# Swapping antibody side chains against a PEP-CTERM protein

A tryptophan on a β-strand, with leucine, valine and phenylalanine nearby, marks the site where the starting antibody Fv sits. The target is a PEP-CTERM protein-sorting domain-containing protein from Oxalicibacterium flavum. All structures and outcomes here are computed predictions, and real binding may differ.

Target: MILAGVLAVSCVGAYAANYDVDLGSPSPNGTYSGVFGGTQSVAGAFEDTFTFTPAVSGWALGSLITTSLNAYDDIEFTSATLNGVPFSFGNQGGGQYGFTTVSFLEGPLVIKVFGIAGPALAVGSAMAAAYSGTLSISAVPEPETYAMMLAGLGVFGFMARRRRKNEEREKEGAEPAMA

Starting Fv: VH: DVQLQESGPSLVKPSQTLSLTCSVTGDSISSGVWSWIRKFPGNRLEYMGYVFLEDFTGYNPSLKSRISITRDTSKNQYYLDLNSVTTEDTATYYCANLQYGYWGQGTLVTVSA VL: DIVLTQSPATLSVTPGNSVSLSCRASQSVSKRLHWYQQKSHESPRLLIKYASKLASGIPSRFSGSGSGTDFTLSINSVETEDFGMYFCQQDFGQHWTFGGGTKLEIK

Predicted complex (target, then binder):
């Protein structure tokens, strides 16, 4: 599968690369799913940054996996974050995989990946390796604003109605100030 | 109005599987994080796990070998299966969506011979 | 696992006085610490989210503070309906956990 949204421009001698990833349209239940990835052509430390659009807030889960071709064309993750939430890494079949916890995050969502390309090679050696990941989001419309509006109107309506009923009962035993 | 309601047996024998259903009304479980929590005698709460998008789950490591949380979005229900129960699994079980503070009423499950 | 240690285990107070409940995390949870109240025969009720944000419908006598590992729930002028159990909960770590609880009881 060719990763959509990966920039065609390889950074020559890049220690850092920035990617914009389009999540596309949400599913009907307000969820987004994106695939992202990076490539490395020079051995050494790297930092890749993935910024996801649209800027959505919600419960988010990030994943990462290496796709090693051989012992030399390899990537080792050293750390990664999704809006500061760390990935926890494990090993599988000579490669690495990682996941974040599922966390409520405010957009824009940003994944930063730190690693070493070609750790068995001298720094600067030519090489070719890639990694990929996913971002899954159960988006919630600005929940403070929208949910507060709907819940507040409902709660205020119930409370106002109950207060009026209680005040009416109390006032049935009390005299109005003027006729 | 979002309501969560636990259902299932109140008595389970040791070594059996405890199976509970959470029925949700007023919101769709197809998004969000849907949890199971239990309260032991003595008022200790234990977070058991959750189900998320694409049926992704997160489980308490002390339960990982015995727990399964699944969902059926067409019925708007999600489920707890806890295998090989012992008397130490006696607790009140809650389904919950913690982001919004939604909890079911809880169901007491007693594990005894 | 991130362990949440609540203290004291029991707190006796005369209504009208103010109290503070402590929750200490074994490692940083940033601001992802939430407070719940549970009265007898009721389900837990969310009071404070993200350390300091008052949940919808909760009286302003409740407040929260802290970040990282040390968190406090404060109740200004405790009312009789406030007695019960209080739990902190974190959702920062890979596995979410609750504290052991503080019982707030009438003195």
């Amino acid at each position: 599968m060719i990763l959509a949204g990966v920039l065609a421009v390889s950074c020559v001698g890049a220690y850092a690369a920035n990617y914009d990833v389009d999540l596309g349209s949400p599913s009907p239940n307000g969820t987004y799913s994106g695939v992202f990835g990076g490539t490395q052509s020079v051995a050494g430390a790297f930092e890749d940054t993935f910024t996801f659009t649209p800027a959505v807030s919600g419960w988010a889960l990030g994943s990462l996996i290496t796709t090693s071709l051989n012992a030399y064309d390899d990537i080792e993750f050293t750390s990664a974050t999704l809006n500061g939430v760390p990935f926890s890494f494990g090993n599988q079949g000579g490669g690495q995989y990682g996941f974040t916890t599922v966390s409520f995050l405010e957009g824009p969502l940003v994944i930063k990946v730190f690693g070493i390309a070609g750790p068995a090679l001298a720094v600067g050696s030519a090489m070719a390796a890639a990694y990929s990941g996913t971002l899954s989001i159960s988006a919630v419309p600005e929940p403070e604003t929208y949910a507060m509006m709907l819940a507040g109107l409902g709660v205020f309506g119930f409370m106002a109605r109950r207060r009026r009923k209680n005040e009416e009962r109390e006032k049935e035993g009390a005299e109005p100030a003027m006729a | 109005d979002v309501q969560l309601q636990e259902s299932g047996p109140s008595l389970v024998k040791p070594s059996q599987t405890l199976s509970l259903t959470c029925s949700v009304t007023g919101d769709s479980i197809s998004s969000g994080v849907w949890s199971w929590i239990r309260k032991f005698p003595g008022n200790r709460l234990e977070y058991m796990g959750y189900v998320f998008l694409e049926d992704f789950t997160g489980y308490n490591p002390s339960l990982k070998s015995r727990i399964s949380i699944t969902r059926d979005t067409s019925k708007n229900q999600y489920y707890l299966d806890l295998n090989s129960v012992t008397t130490e699994d006696t607790a009140t079980y809650y389904c919950a969506n913690l982001q919004y503070g939604y909890w079911g009423q809880g169901t007491l499950v007693t594990v005894s011979a | 696992d991130i362990v949440l240690t609540q203290s004291p285990a029991t707190l006796s107070v005369t209504p009208g006085n103010s109290v503070s409940l402590s929750c200490r995390a074994s490692q940083s949870v940033s601001k992802r610490l939430h407070w719940y109240q549970q009265k007898s025969h009721e389900s837990p009720r969310l009071l404070i989210k993200y350390a300091s944000k008052l949940a919808s419908g909760i009286p302003s006598r409740f407040s929260g503070s802290g970040s990282g590992t040390d968190f406090t729930l404060s109740i200004n002028s405790v009312e009789t309906e406030d007695f019960g159990m209080y739990f902190c909960q974190q959702d920062f770590g890979q596995h979410w956990t609750f504290g052991g609880g503080t019982k707030l009881e009438i003195k």

Numbering runs sequentially along each chain. Binder residues are labelled VH or VL, and unlabelled residues are the target's. Each mutant is built on and compared with the template, the best design so far.

## Mutant 1

The swaps are VH glycine 32 to glutamine, VH valine 33 to tyrosine and VL glycine 93 to arginine. The VH glycine's backbone hydrogen-bonds to Ser138, the valine rests on Trp59, and the VL glycine has no steady partner. The predicted effect is strongly negative. No reliable pose emerges, possibly because larger side chains crowd the strands.

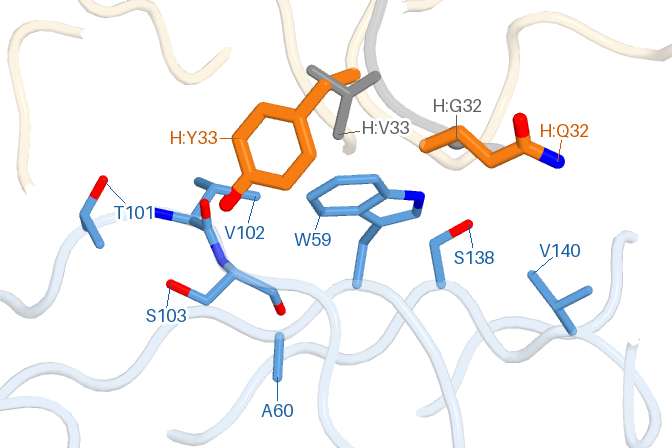
VH glycine 32 to glutamine and valine 33 to tyrosine near Trp59 and Ser138, with old side chains gray, new ones orange and target residues blue. Here and below, any dashes link polar atoms that lie close in one sampled model; only those that persist from model to model count as bonds in the text.

## Mutant 2

This mutant takes VH tyrosine 50 to arginine, VH phenylalanine 56 to leucine and VL aspartate 91 to glutamate. Both rings contact Val102, the phenylalanine also meets Leu61 and Phe99, and the aspartate grazes Trp59. It underperforms badly in silico. Its placement is uncertain; arginine may suit this nonpolar patch poorly.

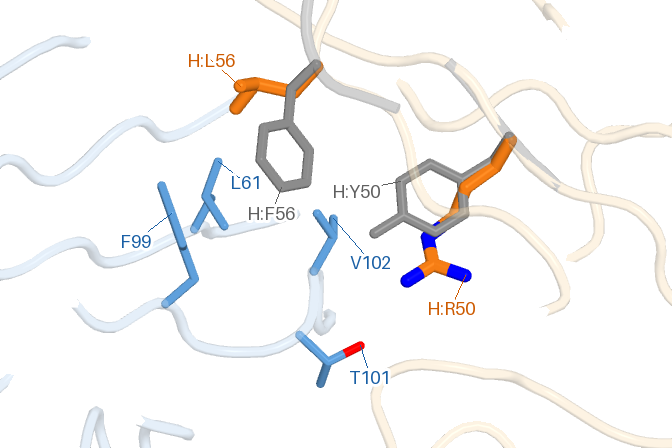
VH tyrosine 50 to arginine and phenylalanine 56 to leucine near Phe99 and Val102.

## Mutant 3

VH serine 30 to tyrosine replaces a hydrogen-bond partner of Asn29, while VH glycine 58 to asparagine alters an unengaged position. The pair is predicted to be tolerated, without gain, so the template stays. The tyrosine bonds to and lies against Asn29, and the asparagine brushes Thr101. In a shifted pose, VH Tyr50 hydrogen-bonds to Thr101 and the Val102 backbone, while VH Leu53 leaves Ser136.

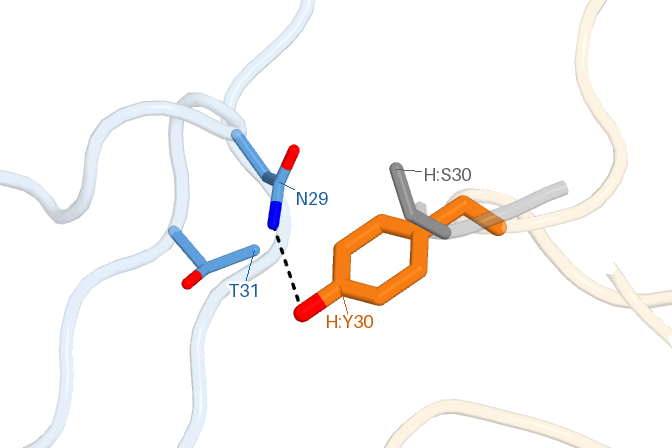
VH serine 30 to tyrosine beside Asn29 and Thr31.

## Mutant 4

VH glycine 32 to tyrosine, at the backbone bond to Ser138, accompanies VL glycine 93 to leucine, which replaces a residue without steady contacts. Together they are predicted to be severely damaging. The pose is unresolved. Enlarging both glycines has now hurt twice, suggesting that at least one has little room.

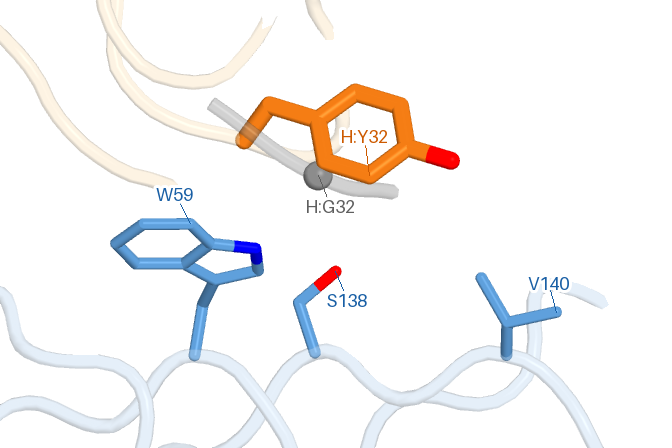
VH glycine 32 to tyrosine near Trp59, Ser138 and Val140.

## Mutant 5

Next come VH serine 31 to glutamine and VH glutamate 54 to threonine. The serine skims Asn29, Thr31 and Ser138, and the glutamate skims Ser136. The mutant greatly underperforms in silico and has no dependable pose. Such faint contacts do not explain the drop.

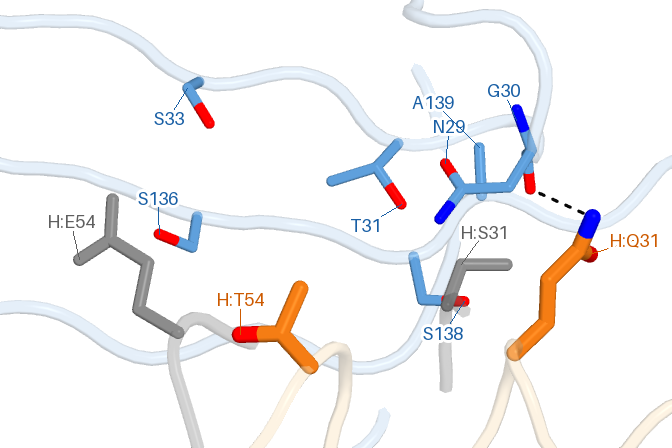
VH serine 31 to glutamine and glutamate 54 to threonine near Thr31 and Ser136.

## Mutant 6

The swaps are VH phenylalanine 52 to tyrosine, VL tyrosine 50 to asparagine and VL glycine 93 to alanine. The phenylalanine nestles among Trp59, Leu61, Val102 and Ser138, the VL tyrosine grazes Phe104, and the glycine is free. The predicted effect is negative.

The new ring keeps its neighbours and hydrogen-bonds to the Trp59 backbone, and the alanine brushes Pro86 and Thr101. However, the asparagine misses Phe104, and VH Leu53 slips off Ser136 and Ile137. These losses may outweigh the added bond.

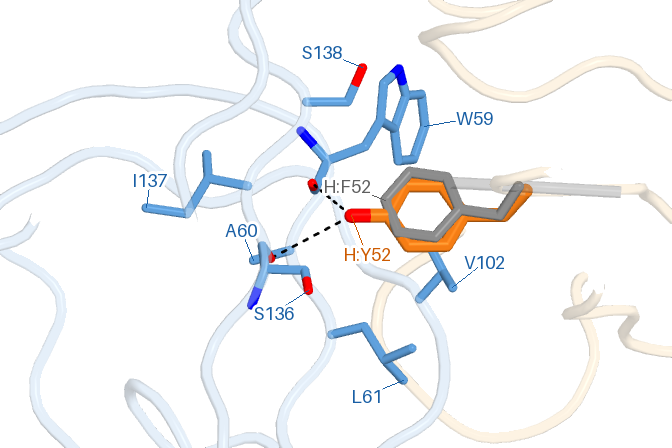
VH phenylalanine 52 to tyrosine among Trp59, Leu61 and Val102.

## Mutant 7

VH phenylalanine 52 to arginine and VH phenylalanine 56 to histidine replace the rings covering Leu61 and Val102. VL arginine 32 to glycine removes a side chain bonded to the Phe104 backbone. The combination is predicted to be highly damaging. No clear pose forms, plausibly because polar groups now face a hydrophobic surface.

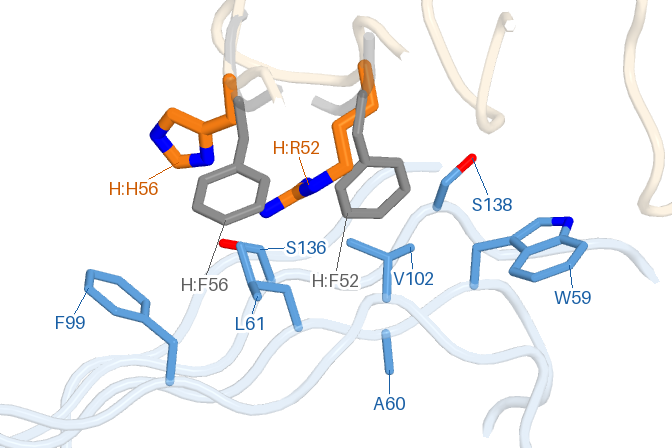
VH phenylalanine 52 to arginine and phenylalanine 56 to histidine near Trp59 and Leu61.

## Mutant 8

VH glycine 58 to asparagine returns with VL tryptophan 96 to tyrosine. The glycine has no partner, and the tryptophan leans on Trp59. This mutant outperforms the template in silico and replaces it.

VL Tyr96 lies against Thr101 and hydrogen-bonds to the Val102 backbone, while the VL Asp91 backbone bonds to Ser103. The asparagine's light touch on Thr101 and the VH Tyr50 bonds recur from mutant 3, where they bring no net gain. The new tyrosine, whose hydroxyl suits exposed backbone, therefore seems the likelier contributor, though it is never tested alone.

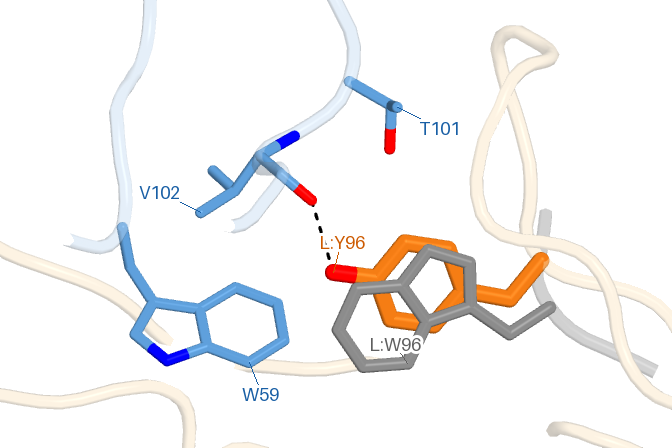
VL tryptophan 96 to tyrosine near Trp59, Thr101 and Val102.

## Mutant 9

This mutant combines VH glutamate 54 to methionine, VH phenylalanine 56 to leucine and VL lysine 53 to arginine. The glutamate is unengaged, the ring covers Leu61 and Phe99, and the lysine forms a salt bridge with Glu106. The predicted effect is sharply negative. Without a trustworthy pose, the cause stays open.

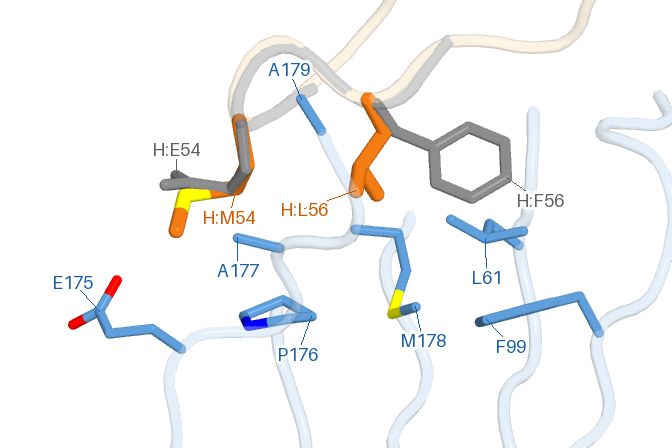
VH glutamate 54 to methionine and phenylalanine 56 to leucine near Leu61, Phe99 and Pro176.

## Mutant 10

VH phenylalanine 52 to aspartate and VH glutamine 99 to tyrosine both change residues resting on Trp59. In silico, the mutant underperforms by a wide margin. It cannot be placed confidently, perhaps because burying a carboxylate beside Leu61 and Val102 is costly.

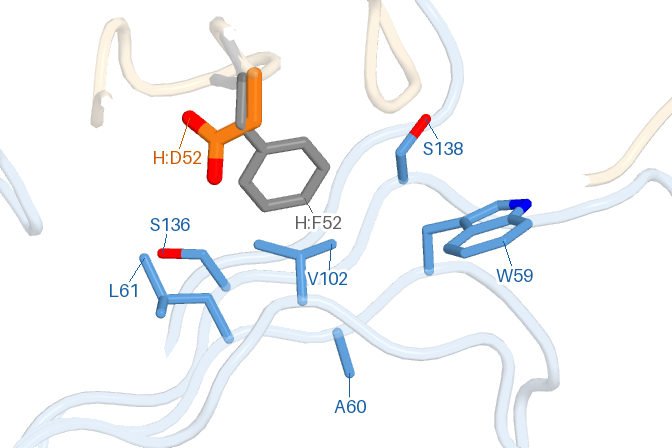
VH phenylalanine 52 to aspartate among Trp59, Leu61 and Val102.

## Mutant 11

VH serine 31 to leucine joins VH tyrosine 50 to valine. The serine lightly meets Asn29, Thr31 and Ser138, while the tyrosine bonds to Thr101 and the Val102 backbone. The swaps are predicted to be very damaging, leaving no settled pose. Valine's side chain cannot supply those bonds, which may contribute.

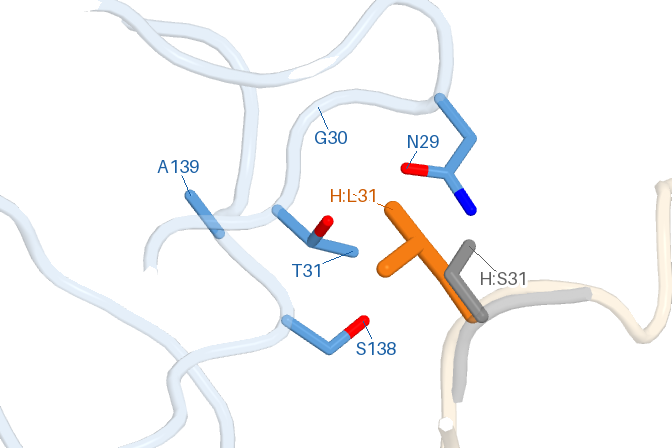
VH serine 31 to leucine near Asn29, Thr31 and Ser138.

## Mutant 12

VH phenylalanine 56 to isoleucine alters the contact with Leu61 and Phe99, and VH glutamine 99 to tyrosine alters one with Trp59. The predicted effect is roughly neutral, and neither swap is kept. Isoleucine holds only Leu61, tyrosine spans Trp59 and Phe104, and VH Gly32 loses its bond to Ser138. Tolerance of this tyrosine points to the aspartate as mutant 10's likelier problem.

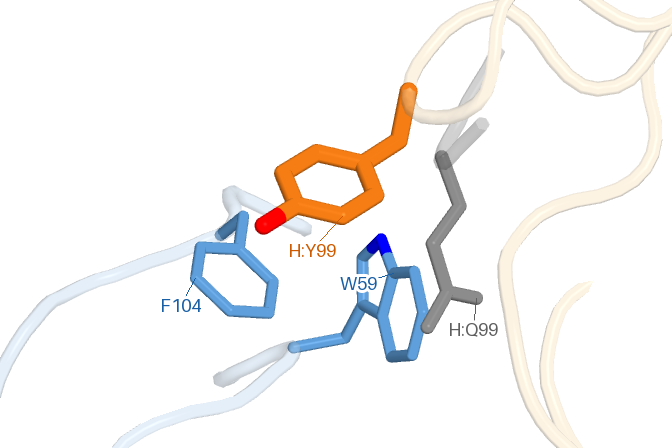
VH glutamine 99 to tyrosine beside Trp59 and Phe104.

## Mutant 13

The swaps are VL arginine 32 to tyrosine and VL glutamine 94 to leucine. The arginine contacts Val85 and bonds to the Phe104 backbone; the glutamine touches Ser88, and its backbone bonds to Thr101. The pair is predicted to be advantageous and enters the template.

The Fv adopts a different pose, with the tyrosine against Val85, Ser103 and Leu105. The leucine retains the glutamine's contacts and adds Phe99. Both swaps plausibly match these hydrophobic neighbours better.

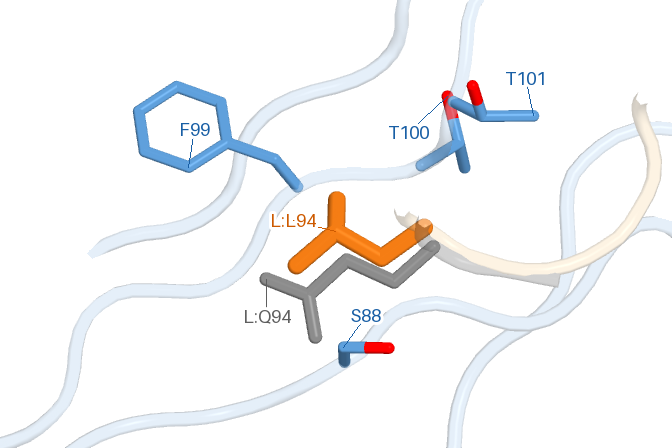
VL glutamine 94 to leucine near Ser88, Phe99 and Thr101.

## Mutant 14

VH serine 30 to tyrosine now comes with VH leucine 98 to proline and VL tyrosine 32 to phenylalanine. The serine bonds to Asn29, the leucine lacks steady contacts, and the VL ring covers Val85, Ser103 and Leu105. The predicted effect is positive, making this the template.

VH Tyr30 lies across Asn29 and Thr31, and VL Phe32 keeps the same neighbours without a hydroxyl. The proline stays off the target but may reshape its loop, since VH Tyr100 now presses against and hydrogen-bonds to Trp59. No single swap can be credited.

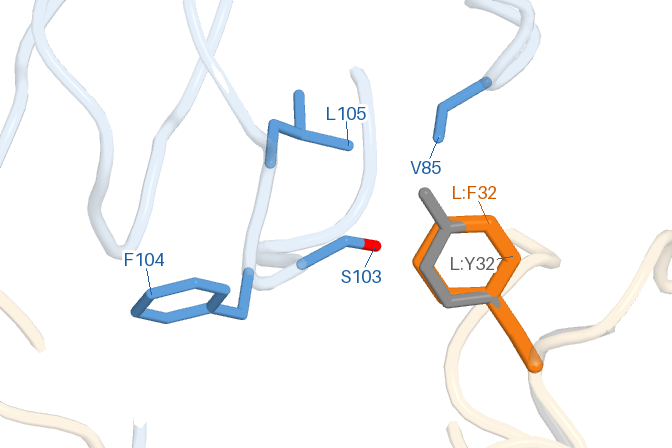
VL tyrosine 32 to phenylalanine near Val85, Ser103 and Leu105.

## Mutant 15

This mutant takes VH valine 33 to phenylalanine, VH glutamate 54 to serine and VL phenylalanine 92 to methionine. The valine meets Trp59 and Val102, the glutamate is free, and the VL ring covers Gly84, Val85 and Pro86. It underperforms heavily in silico, with no convincing pose. As in mutant 1, a ring at VH 33 may be too bulky.

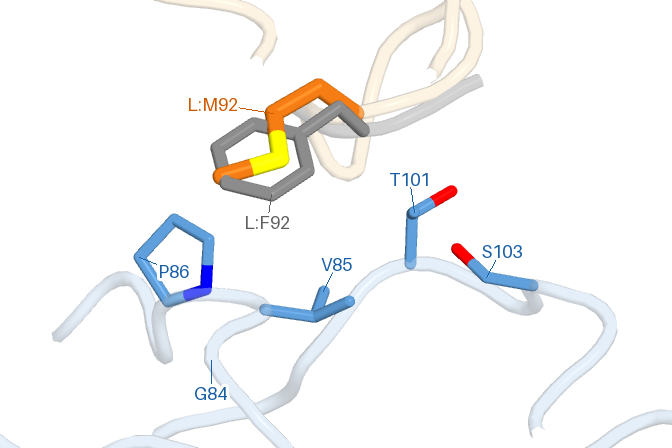
VL phenylalanine 92 to methionine near Gly84, Val85 and Pro86.

## Mutant 16

VH glycine 101 to valine is paired with VL tyrosine 96 to serine. The glycine grazes Ala177, and the tyrosine engages Thr101 and the Val102 backbone. The swaps are predicted to be damaging and are dropped. Neither new residue holds a contact, and VH Tyr100 loses its bond to Trp59, although VL Lys53 regains Glu106. Serine is probably too short to stand in for tyrosine.

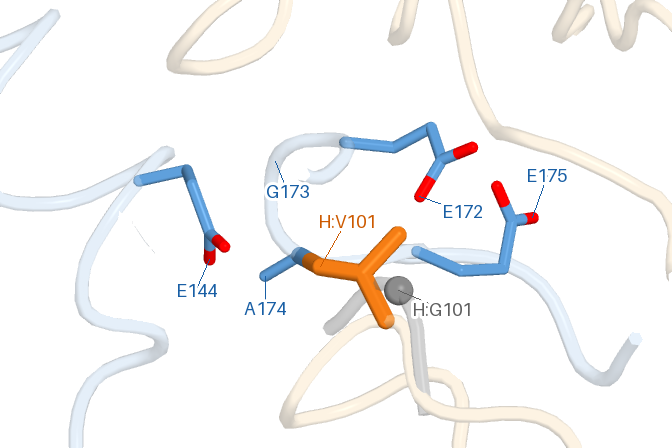
VH glycine 101 to valine near Glu144, Gly173 and Glu175.

## What the target wants

Mutant 14, which inherits the swaps of mutants 8 and 13, is the best design and far outperforms the start in silico.

Final Fv: VH: DVQLQESGPSLVKPSQTLSLTCSVTGDSIYSGVWSWIRKFPGNRLEYMGYVFLEDFTNYNPSLKSRISITRDTSKNQYYLDLNSVTTEDTATYYCANPQYGYWGQGTLVTVSA VL: DIVLTQSPATLSVTPGNSVSLSCRASQSVSKFLHWYQQKSHESPRLLIKYASKLASGIPSRFSGSGSGTDFTLSINSVETEDFGMYFCQQDFGLHYTFGGGTKLEIK

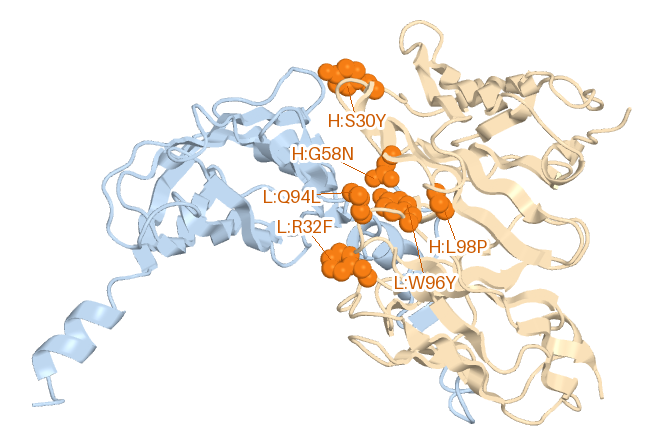
The final complex, with the target pale blue, the binder pale orange and changed side chains as orange spheres.

The predictions favor hydrophobic cover over Trp59, Leu61, Phe99 and Val102: compact VH Val33, aromatic VH Phe52 and a nonpolar side chain at VH 56. VH Gln99 and VH Tyr100 also meet Trp59, while VH Tyr30 and VH Leu53 cover Thr31. Tyrosines at VH 50 and VL 96 combine packing with hydrogen bonds to the Val102 backbone. Phenylalanines at VL 32 and VL 92 surround Val85, and VL Leu94 reaches Phe99.

The predictions disfavor charge at VH 52, extra bulk at VH 31 to 33, and loss of the tyrosine at VH 50 or VL 96. Each caution is an inference from swaps made in combination.